# Designing a minibinder for a Labrys phage tail protein

The target is a phage tail protein from Labrys, or possibly one domain of it.

Target sequence: MLRVLMSTNPARFRVSKPGFDAGTGATDDMLIDTDNVTAKVIMAGRLQLSGTIVVPFGVTLEAVPAVDMQSSDGAGYSLVPFRKWGYAQALVTCKPSTTNLTFKNTGTTVWLTYVVVAVNMPS

Starting binder: SEAERDVQRVANELGESIIRLSAREVSEDEIDDFQLYHSGKFYELEKKHPGMARAIRVLKIAMNMMANKLAANQ

The predicted pose of the binder on its target:
Amino acid sequence: MLRVLMSTNPARFRVSKPGFDAGTGATDDMLIDTDNVTAKVIMAGRLQLSGTIVVPFGVTLEAVPAVDMQSSDGAGYSLVPFRKWGYAQALVTCKPSTTNLTFKNTGTTVWLTYVVVAVNMPS
Amino acid sequence: SEAERDVQRVANELGESIIRLSAREVSEDEIDDFQLYHSGKFYELEKKHPGMARAIRVLKIAMNMMANKLAANQ
């Protein structure tokens, strides 16, 4: 029984509920299923992040969306959102809801770019 | 290939975390730690295998979907 499915061509990620196979199960049998992620971009943006910033969508979504994000130093160099070295690093998370994104940075100030993608929105 | 094997390894690690976290109540700090840990893994994977960007994006989306699920259960 397979609990975690990852393929790359096409890119697909599934984690099944207990007792279900991630390769053969239906979407309702999954804890997480990227088969239901639409290609619809709801919004994208760039901001300078220090501490906490809330970015509203301006509408209420029917489902909580997914976020793809990248931090940088503002000069175009990508930074690690999480890194354990002997140096201070940018530590960035994002918690989306149906109304907003809440970005949190407990590290040094970074530039952040992000894309918000609709999830499980059949219409 | 080595790229596909590395992606599979990182994906399996994410999947195991999802399985563990789904079975219990999870604090906000634990959700943050989950996102930070796996984001670091995705960054290293992107750096090593830039040709795998689409697969890594799927993993990032899955991580955020799980974080939302956990936050909704608080």

All structures and effects on binding described here come from computation, not from measurement.

## The binder's second and third helices

Q: What happens with lysine in place of the binder's Leu36 and asparagine in place of its Lys60?

A: Predicted affinity hardly moves, and the starting design stays. Leu36, in helix 2, rests against target Phe82, whereas lysine only grazes target Gly86 and Gln89. In helix 3, neutral Asn60 gives up the salt bridge to target Asp68. The binder shifts, and the contacts do not explain why these losses cost so little.

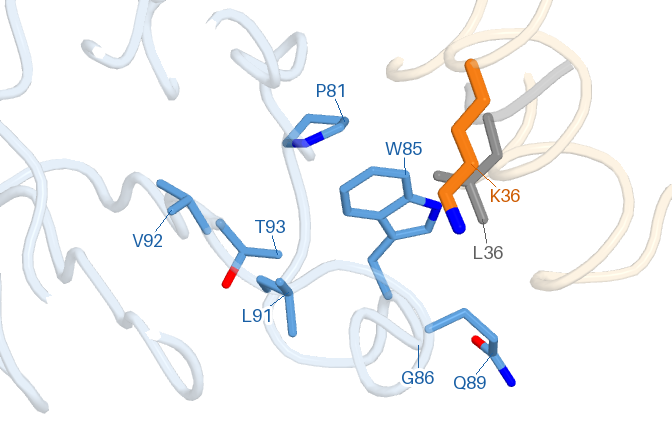
Lysine (orange) in place of Leu36 (gray), with target residues including Gly86 and Gln89 in blue. Each close-up shows one of several predicted models, with close polar atoms joined by dashes; the text goes by what most predictions agree on, which may be fewer bonds.

Q: How does the binder fare with arginine in place of both Glu28 and Leu59?

A: The predicted loss is large, and no reliable complex emerges. Glu28 normally pairs with target Lys95, while Leu59 lies against target Met6 and Phe13. Arginine could repel the lysine at one site and bury a charge at the other; either may be responsible.

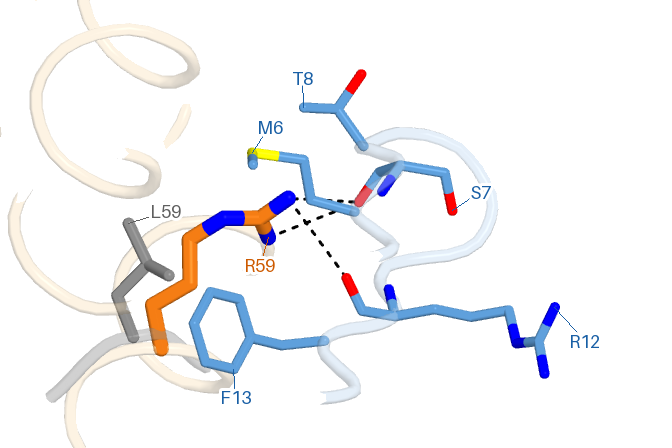
Arginine in place of Leu59, with target Met6, Arg12 and Phe13.

Q: What about methionine in place of Gly40 and leucine in place of Asn64?

A: The mutant ties in silico and is not kept. Met40 scarcely reaches the target. Leu64 trades a hydrogen bond to the backbone of target Val67 for packing against target Val64, Pro65 and Ala66. As the pose changes, binder Met65 gains packing and binder Arg57 loses its salt bridge, so the effects may cancel.

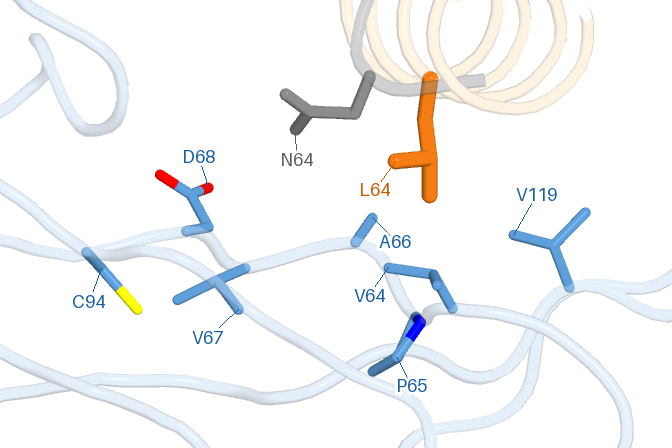
Leucine in place of Asn64, with the target stretch from Val64 to Asp68.

Q: What follows from methionine in place of Leu36 and serine in place of Met65?

A: Predicted binding is about the same, so neither is retained. The binder moves, and its position 36 switches from target Phe82 to Tyr87, keeping an aromatic partner. Met65 only brushes the target in the starting design, so a small polar replacement probably has little to lose.

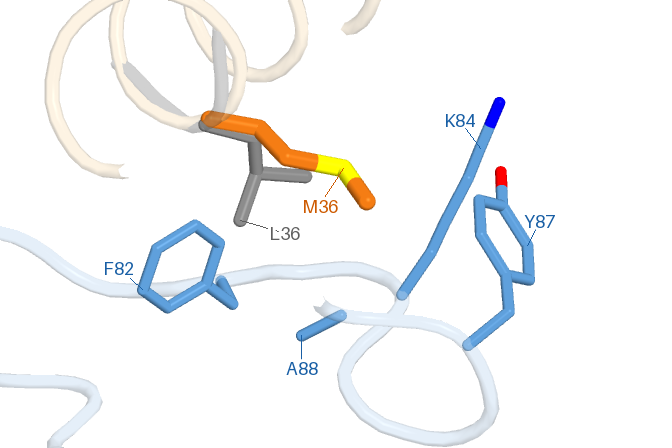
Methionine in place of Leu36, with target Phe82 and Tyr87 and the old binder overlaid on the new pose.

Q: What is the effect of methionine in place of Ile31 and valine in place of Ile61?

A: There is no clear predicted change, and the starting design stands. Neither side chain at binder position 31 holds a steady contact. Val61, a carbon smaller than isoleucine, keeps target Val37 but loses target Ala66, a contact that seems dispensable here.

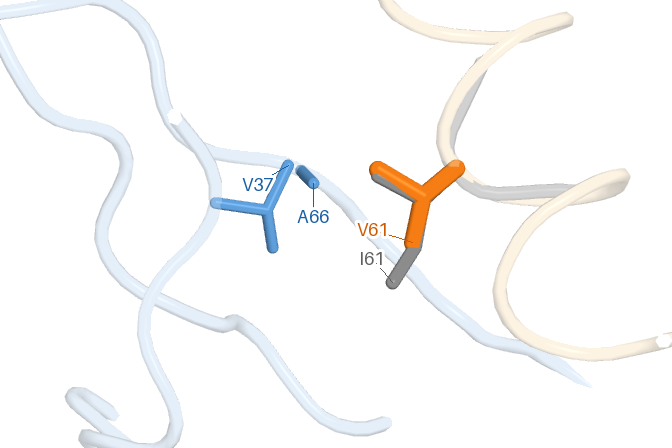
Valine in place of Ile61, with target Val37 and Ala66.

## The first helix and sites across the bundle

Q: How do proline in place of Ile18 and tyrosine in place of Lys47 affect the design?

A: They are predicted to impair binding severely, leaving no trustworthy pose. Ile18 sits against the target's hydrophobic Phe13, Val15 and Ile32, while Lys47 has no lasting partner. Proline is the likelier cause, since it is smaller and interrupts a helix's backbone hydrogen bonds, but it is not tested alone.

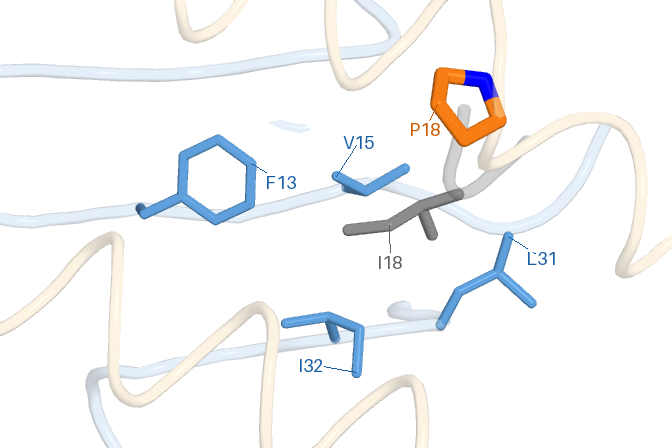
Proline in place of Ile18, overlaid on the earlier pose, with target Phe13, Val15 and Ile32.

Q: What comes of phenylalanine in place of Gln8 and aspartate in place of Ser22?

A: Predicted affinity stays level, and the mutant is set aside. Gln8 only skims target Met6, while the ring packs against both Met6 and Thr8 of the target. Asp22 keeps serine's contact with target Leu31. Binder Lys69 loses its hydrogen bond to that leucine's backbone, perhaps offsetting the added packing.

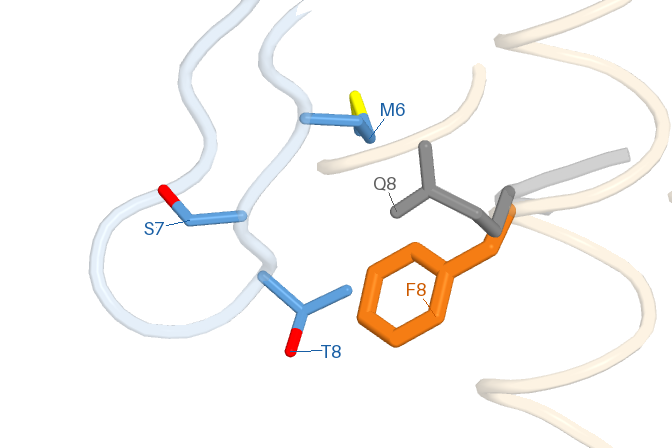
Phenylalanine in place of Gln8, with target Met6, Ser7 and Thr8.

Q: What happens with glutamine in place of Asn12 and arginine in place of Ala71?

A: The pair is predicted to improve binding, giving a new best design so far. Longer by one methylene, Gln12 settles against target Val4, which asparagine hardly reaches. Nearby, binder Gln8 now packs against target Met6 and hydrogen-bonds to its backbone. Binder position 71 has no steady contact before or after, so the contacts point toward Gln12 without isolating it.

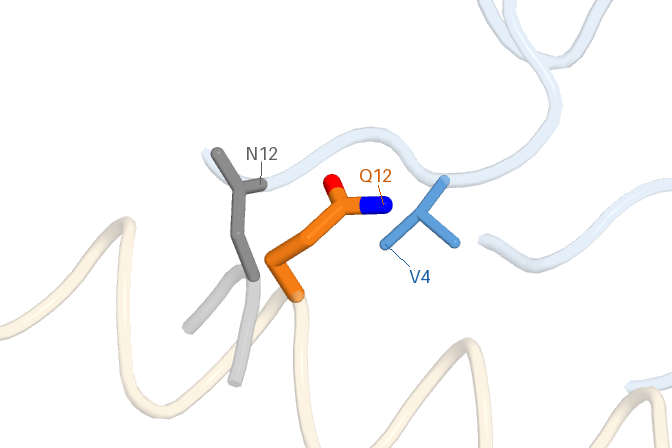
Glutamine in place of Asn12, with target Val4.

Q: On this background, what do lysine in place of Glu25 and arginine in place of Lys60 do?

A: They make little difference in silico and are dropped. The binder's loop position 25 engages nothing steadily with either charge. Arg60 preserves the salt bridge to target Asp68 and also reaches target Gln70, but the binder shifts, gaining some contacts and losing others.

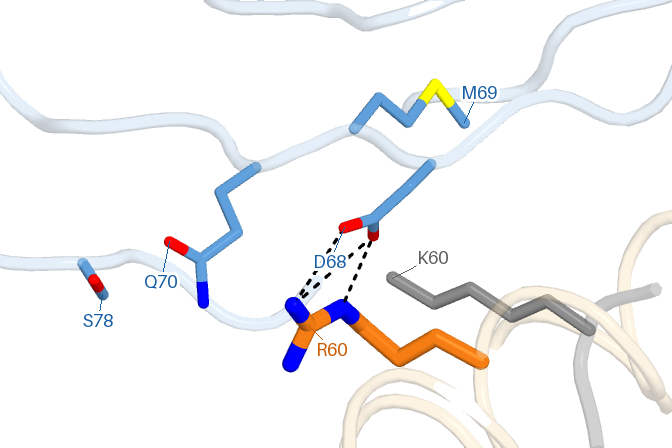
Arginine in place of Lys60, with target Asp68 and Gln70.

Q: What about tryptophan in place of Gly15 and tyrosine in place of Ser22?

A: Predicted affinity falls sharply. Trp15 presses against target Arg3, Val4 and Val15 where glycine makes only faint contact, and Tyr22 still meets target Leu31. However, the pose changes, and binder Gln12 and Ile19 lose target Val4 and Arg3, respectively. The bulky rings may keep helix 1 from seating closely.

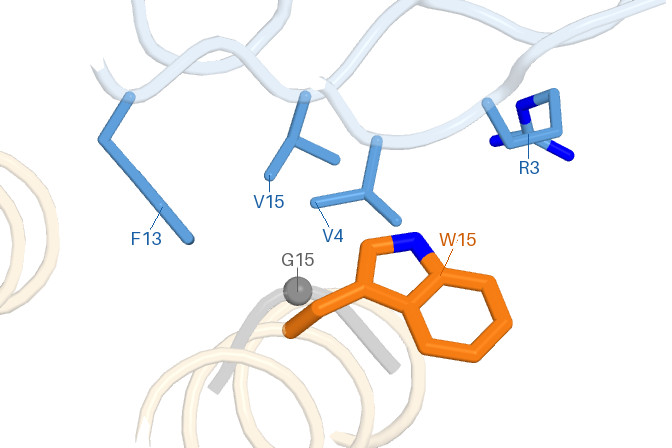
Tryptophan in place of Gly15, with target Arg3, Val4, Phe13 and Val15.

## The acidic patch and the third helix

Q: How does the binder respond to tryptophan in place of Glu28 and glutamine in place of Asp33?

A: It underperforms in silico. Glu28 has no steady partner in the best design so far, and tryptophan adds packing against target Lys95. But Asp33's salt bridge to target Lys84 disappears, and the shifted binder loses Gln12's contact with target Val4. Removing two acids may suit this basic part of the target poorly.

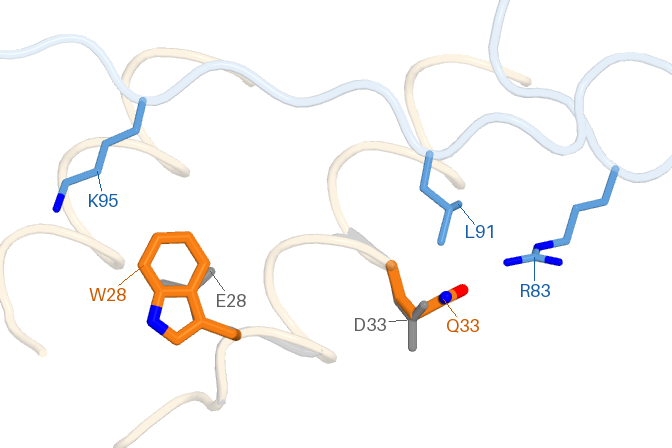
Tryptophan in place of Glu28 and glutamine in place of Asp33, with target Arg83, Leu91 and Lys95 and the old binder overlaid on the new pose.

Q: What results from glutamine in place of Asp29 and isoleucine in place of Met65?

A: Computed binding is essentially unchanged, and neither carries forward. Gln29 gives up only a glancing contact with target Lys84. Ile65 keeps methionine's hydrophobic partners, target Ile32, Val37 and Val119, and adds target Met121. Packing lost along binder helix 2 may balance that addition.

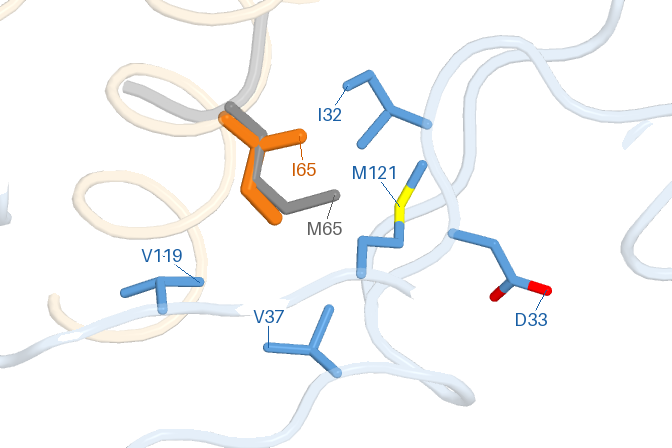
Isoleucine in place of Met65, with target Ile32, Val37, Val119 and Met121.

Q: What is the effect of valine in place of Ala62 and alanine in place of Asn64?

A: Predicted affinity rises, and both join Gln12 and Arg71 in the best design so far. Val62 keeps target Phe13 and extends to target Ile32. Ala64 forgoes hydrogen bonds to the backbone of target Val64 and Pro65 but still touches target Ala66. The binder resettles, bringing its Leu36 onto target Leu91 and Thr93. A closer nonpolar fit is plausible, though neither mutation can claim it alone.

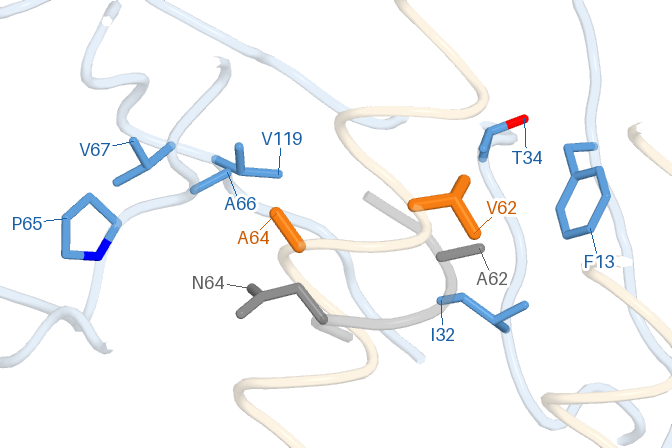
Valine in place of Ala62 and alanine in place of Asn64, with target Phe13, Ile32 and Ala66.

Q: What do leucine in place of Glu2 and arginine in place of Lys60 do here?

A: The prediction is a draw, so they are not adopted. Binder position 2 has no stable contact either way. Arg60 again keeps the bridge to target Asp68 and adds target Gln70, suggesting that either positive side chain serves.

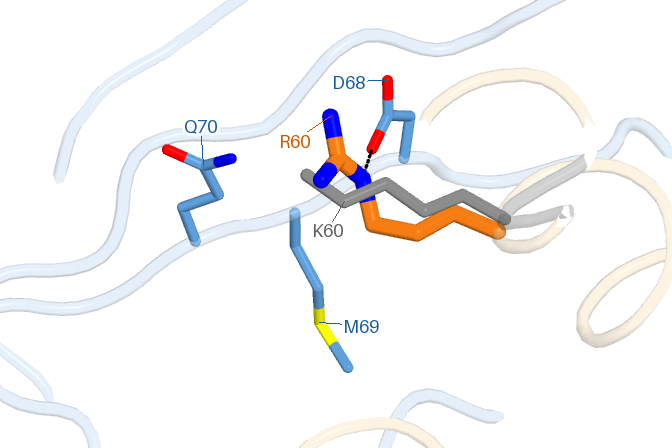
Arginine in place of Lys60, with target Asp68, Met69 and Gln70.

Q: And arginine in place of Met65, with isoleucine in place of Asn68?

A: The result is a large predicted loss. Arg65 retains target Val119 and Met121, even bonding to the latter's backbone, but loses target Ala66 and brings charge to a nonpolar patch. Asn68 packs against target Val64 and bonds to the backbone of target Pro65; isoleucine's side chain cannot make that bond and scarcely meets the valine. Both changes could contribute.

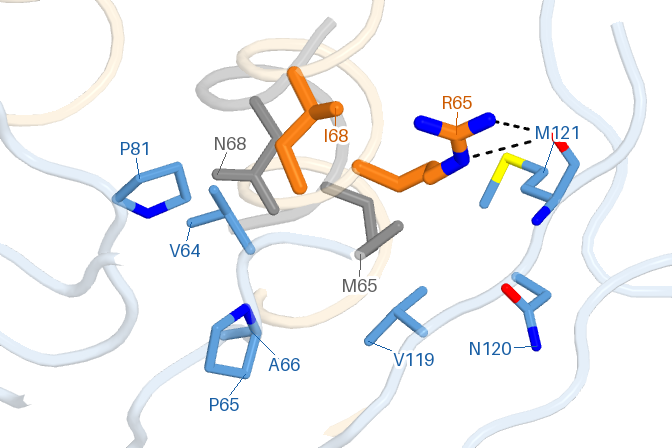
Arginine in place of Met65 and isoleucine in place of Asn68, with target Val64, Pro65, Val119 and Met121.

## The contact faces of the first and second helices

Q: What happens with phenylalanine in place of Gln8, this time alongside tyrosine in place of Glu28?

A: This combination is predicted to impair binding. Phe8 touches target Met6 but sacrifices the backbone hydrogen bond, which Gln8 lacks in the starting design. Tyr28 exchanges a salt bridge with target Lys95 for packing against target Arg83, and the pose moves. Either lost polar contact could explain the difference from the earlier Phe8 mutant.

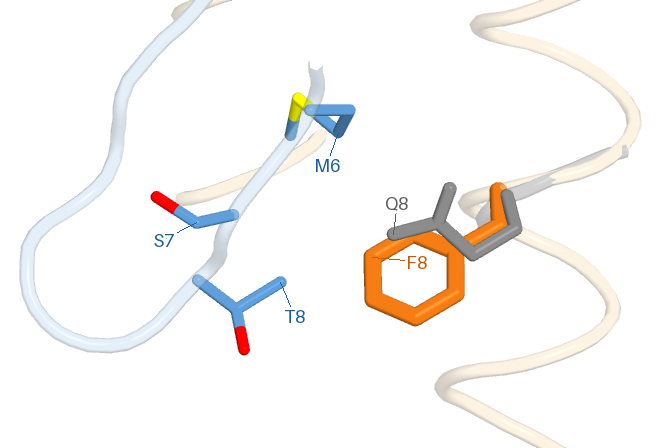
Phenylalanine in place of Gln8, with target Met6 through Thr8.

Q: How does the design fare with valine in place of Ile18 and histidine in place of Tyr43?

A: It underperforms badly in silico, with no dependable placement on the target. Ile18 normally covers target Phe13 and Val15, and Tyr43 leans on target Leu79. Both replacements are smaller, and histidine is more polar, so two hydrophobic contacts may weaken at once.

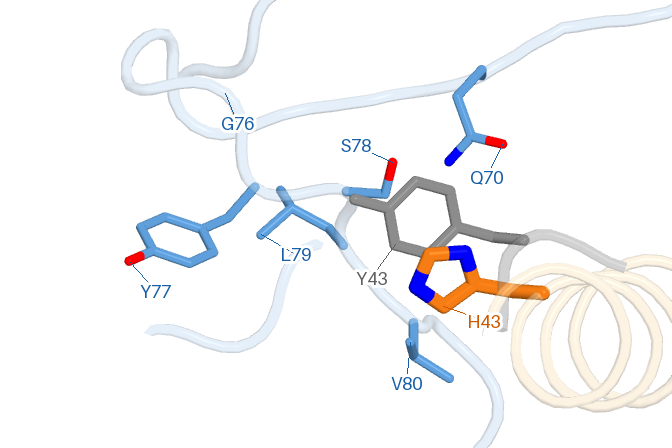
Histidine in place of Tyr43, with target Gln70, Tyr77 and Leu79.

Q: What follows from isoleucine in place of Gln8 and valine in place of Ser22?

A: Predicted affinity falls. Ile8 stays against target Met6 but cannot replace glutamine's hydrogen bond. Val22 makes less contact with target Leu31 than serine does, and binder Ile18 loses target Val15. These branched side chains may fit helix 1 less well.

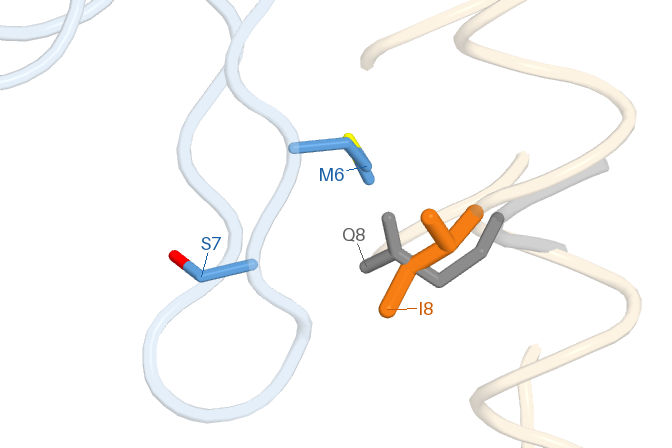
Isoleucine in place of Gln8, with target Met6 and Ser7.

Q: What about alanine in place of Tyr43 and valine in place of Leu59?

A: The mutant shows a predicted loss. Ala43 no longer reaches target Leu79, and Val59 keeps target Met6 but loses target Phe13. Shortening both side chains probably leaves gaps in the packing, though their separate costs are unknown.

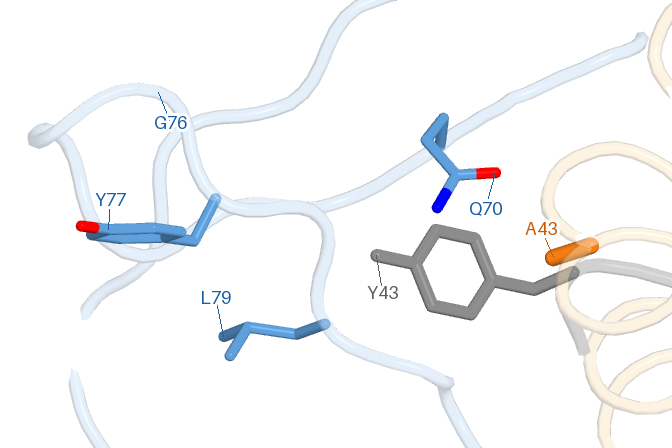
Alanine in place of Tyr43, with target Gln70 and Leu79.

## The whole interface

The best design overall has glutamine in place of Asn12, valine in place of Ala62, alanine in place of Asn64 and arginine in place of Ala71. It far outperforms the starting design in silico, and its interface is modelled with confidence.

Final binder: SEAERDVQRVAQELGESIIRLSAREVSEDEIDDFQLYHSGKFYELEKKHPGMARAIRVLKIVMAMMANKLRANQ

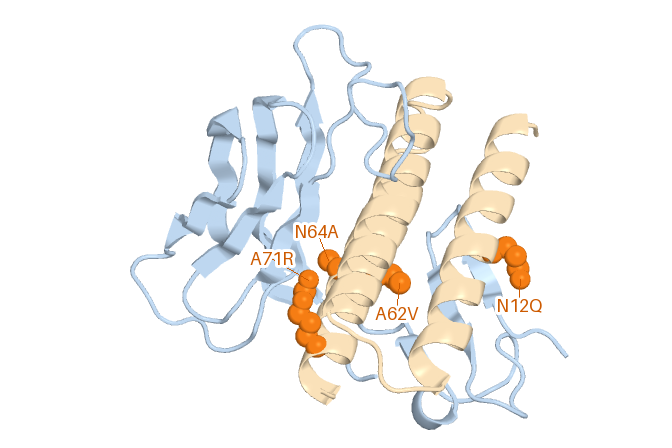
The final complex, with the target pale blue, the binder pale orange and the mutated side chains as orange spheres.

The predictions favor nonpolar side chains over target Met6, Phe13, Val15 and Ile32, supplied by binder residues including Leu14, Ile18, Leu59 and Val62. Along helix 1, they favor glutamines at positions 8 and 12, one bonding to the backbone of target Met6 and the other reaching target Val4. In helix 3, the preferred combination is a small Ala64, an uncharged residue at 65 and a hydrogen-bonding Asn68, with Arg71 reaching the backbone of target Cys94 in the final model.

In helix 2, the predictions favor a large side chain such as Tyr43 against target Leu79, and acids at 28, 32 and 33 facing target Lys95, Lys104 and Arg83. Binder positions 36 and 60 appear more tolerant.

Because the mutations come in pairs, advice on any single position is an inference. With that limit, the predictions favor avoiding positive charge at binder positions 59 and 65, proline at 18, bulky rings at 15 and 22 together, smaller side chains at 18, 43 and 59, and the loss of established hydrogen bonds from 8 and 68 to the target's backbone.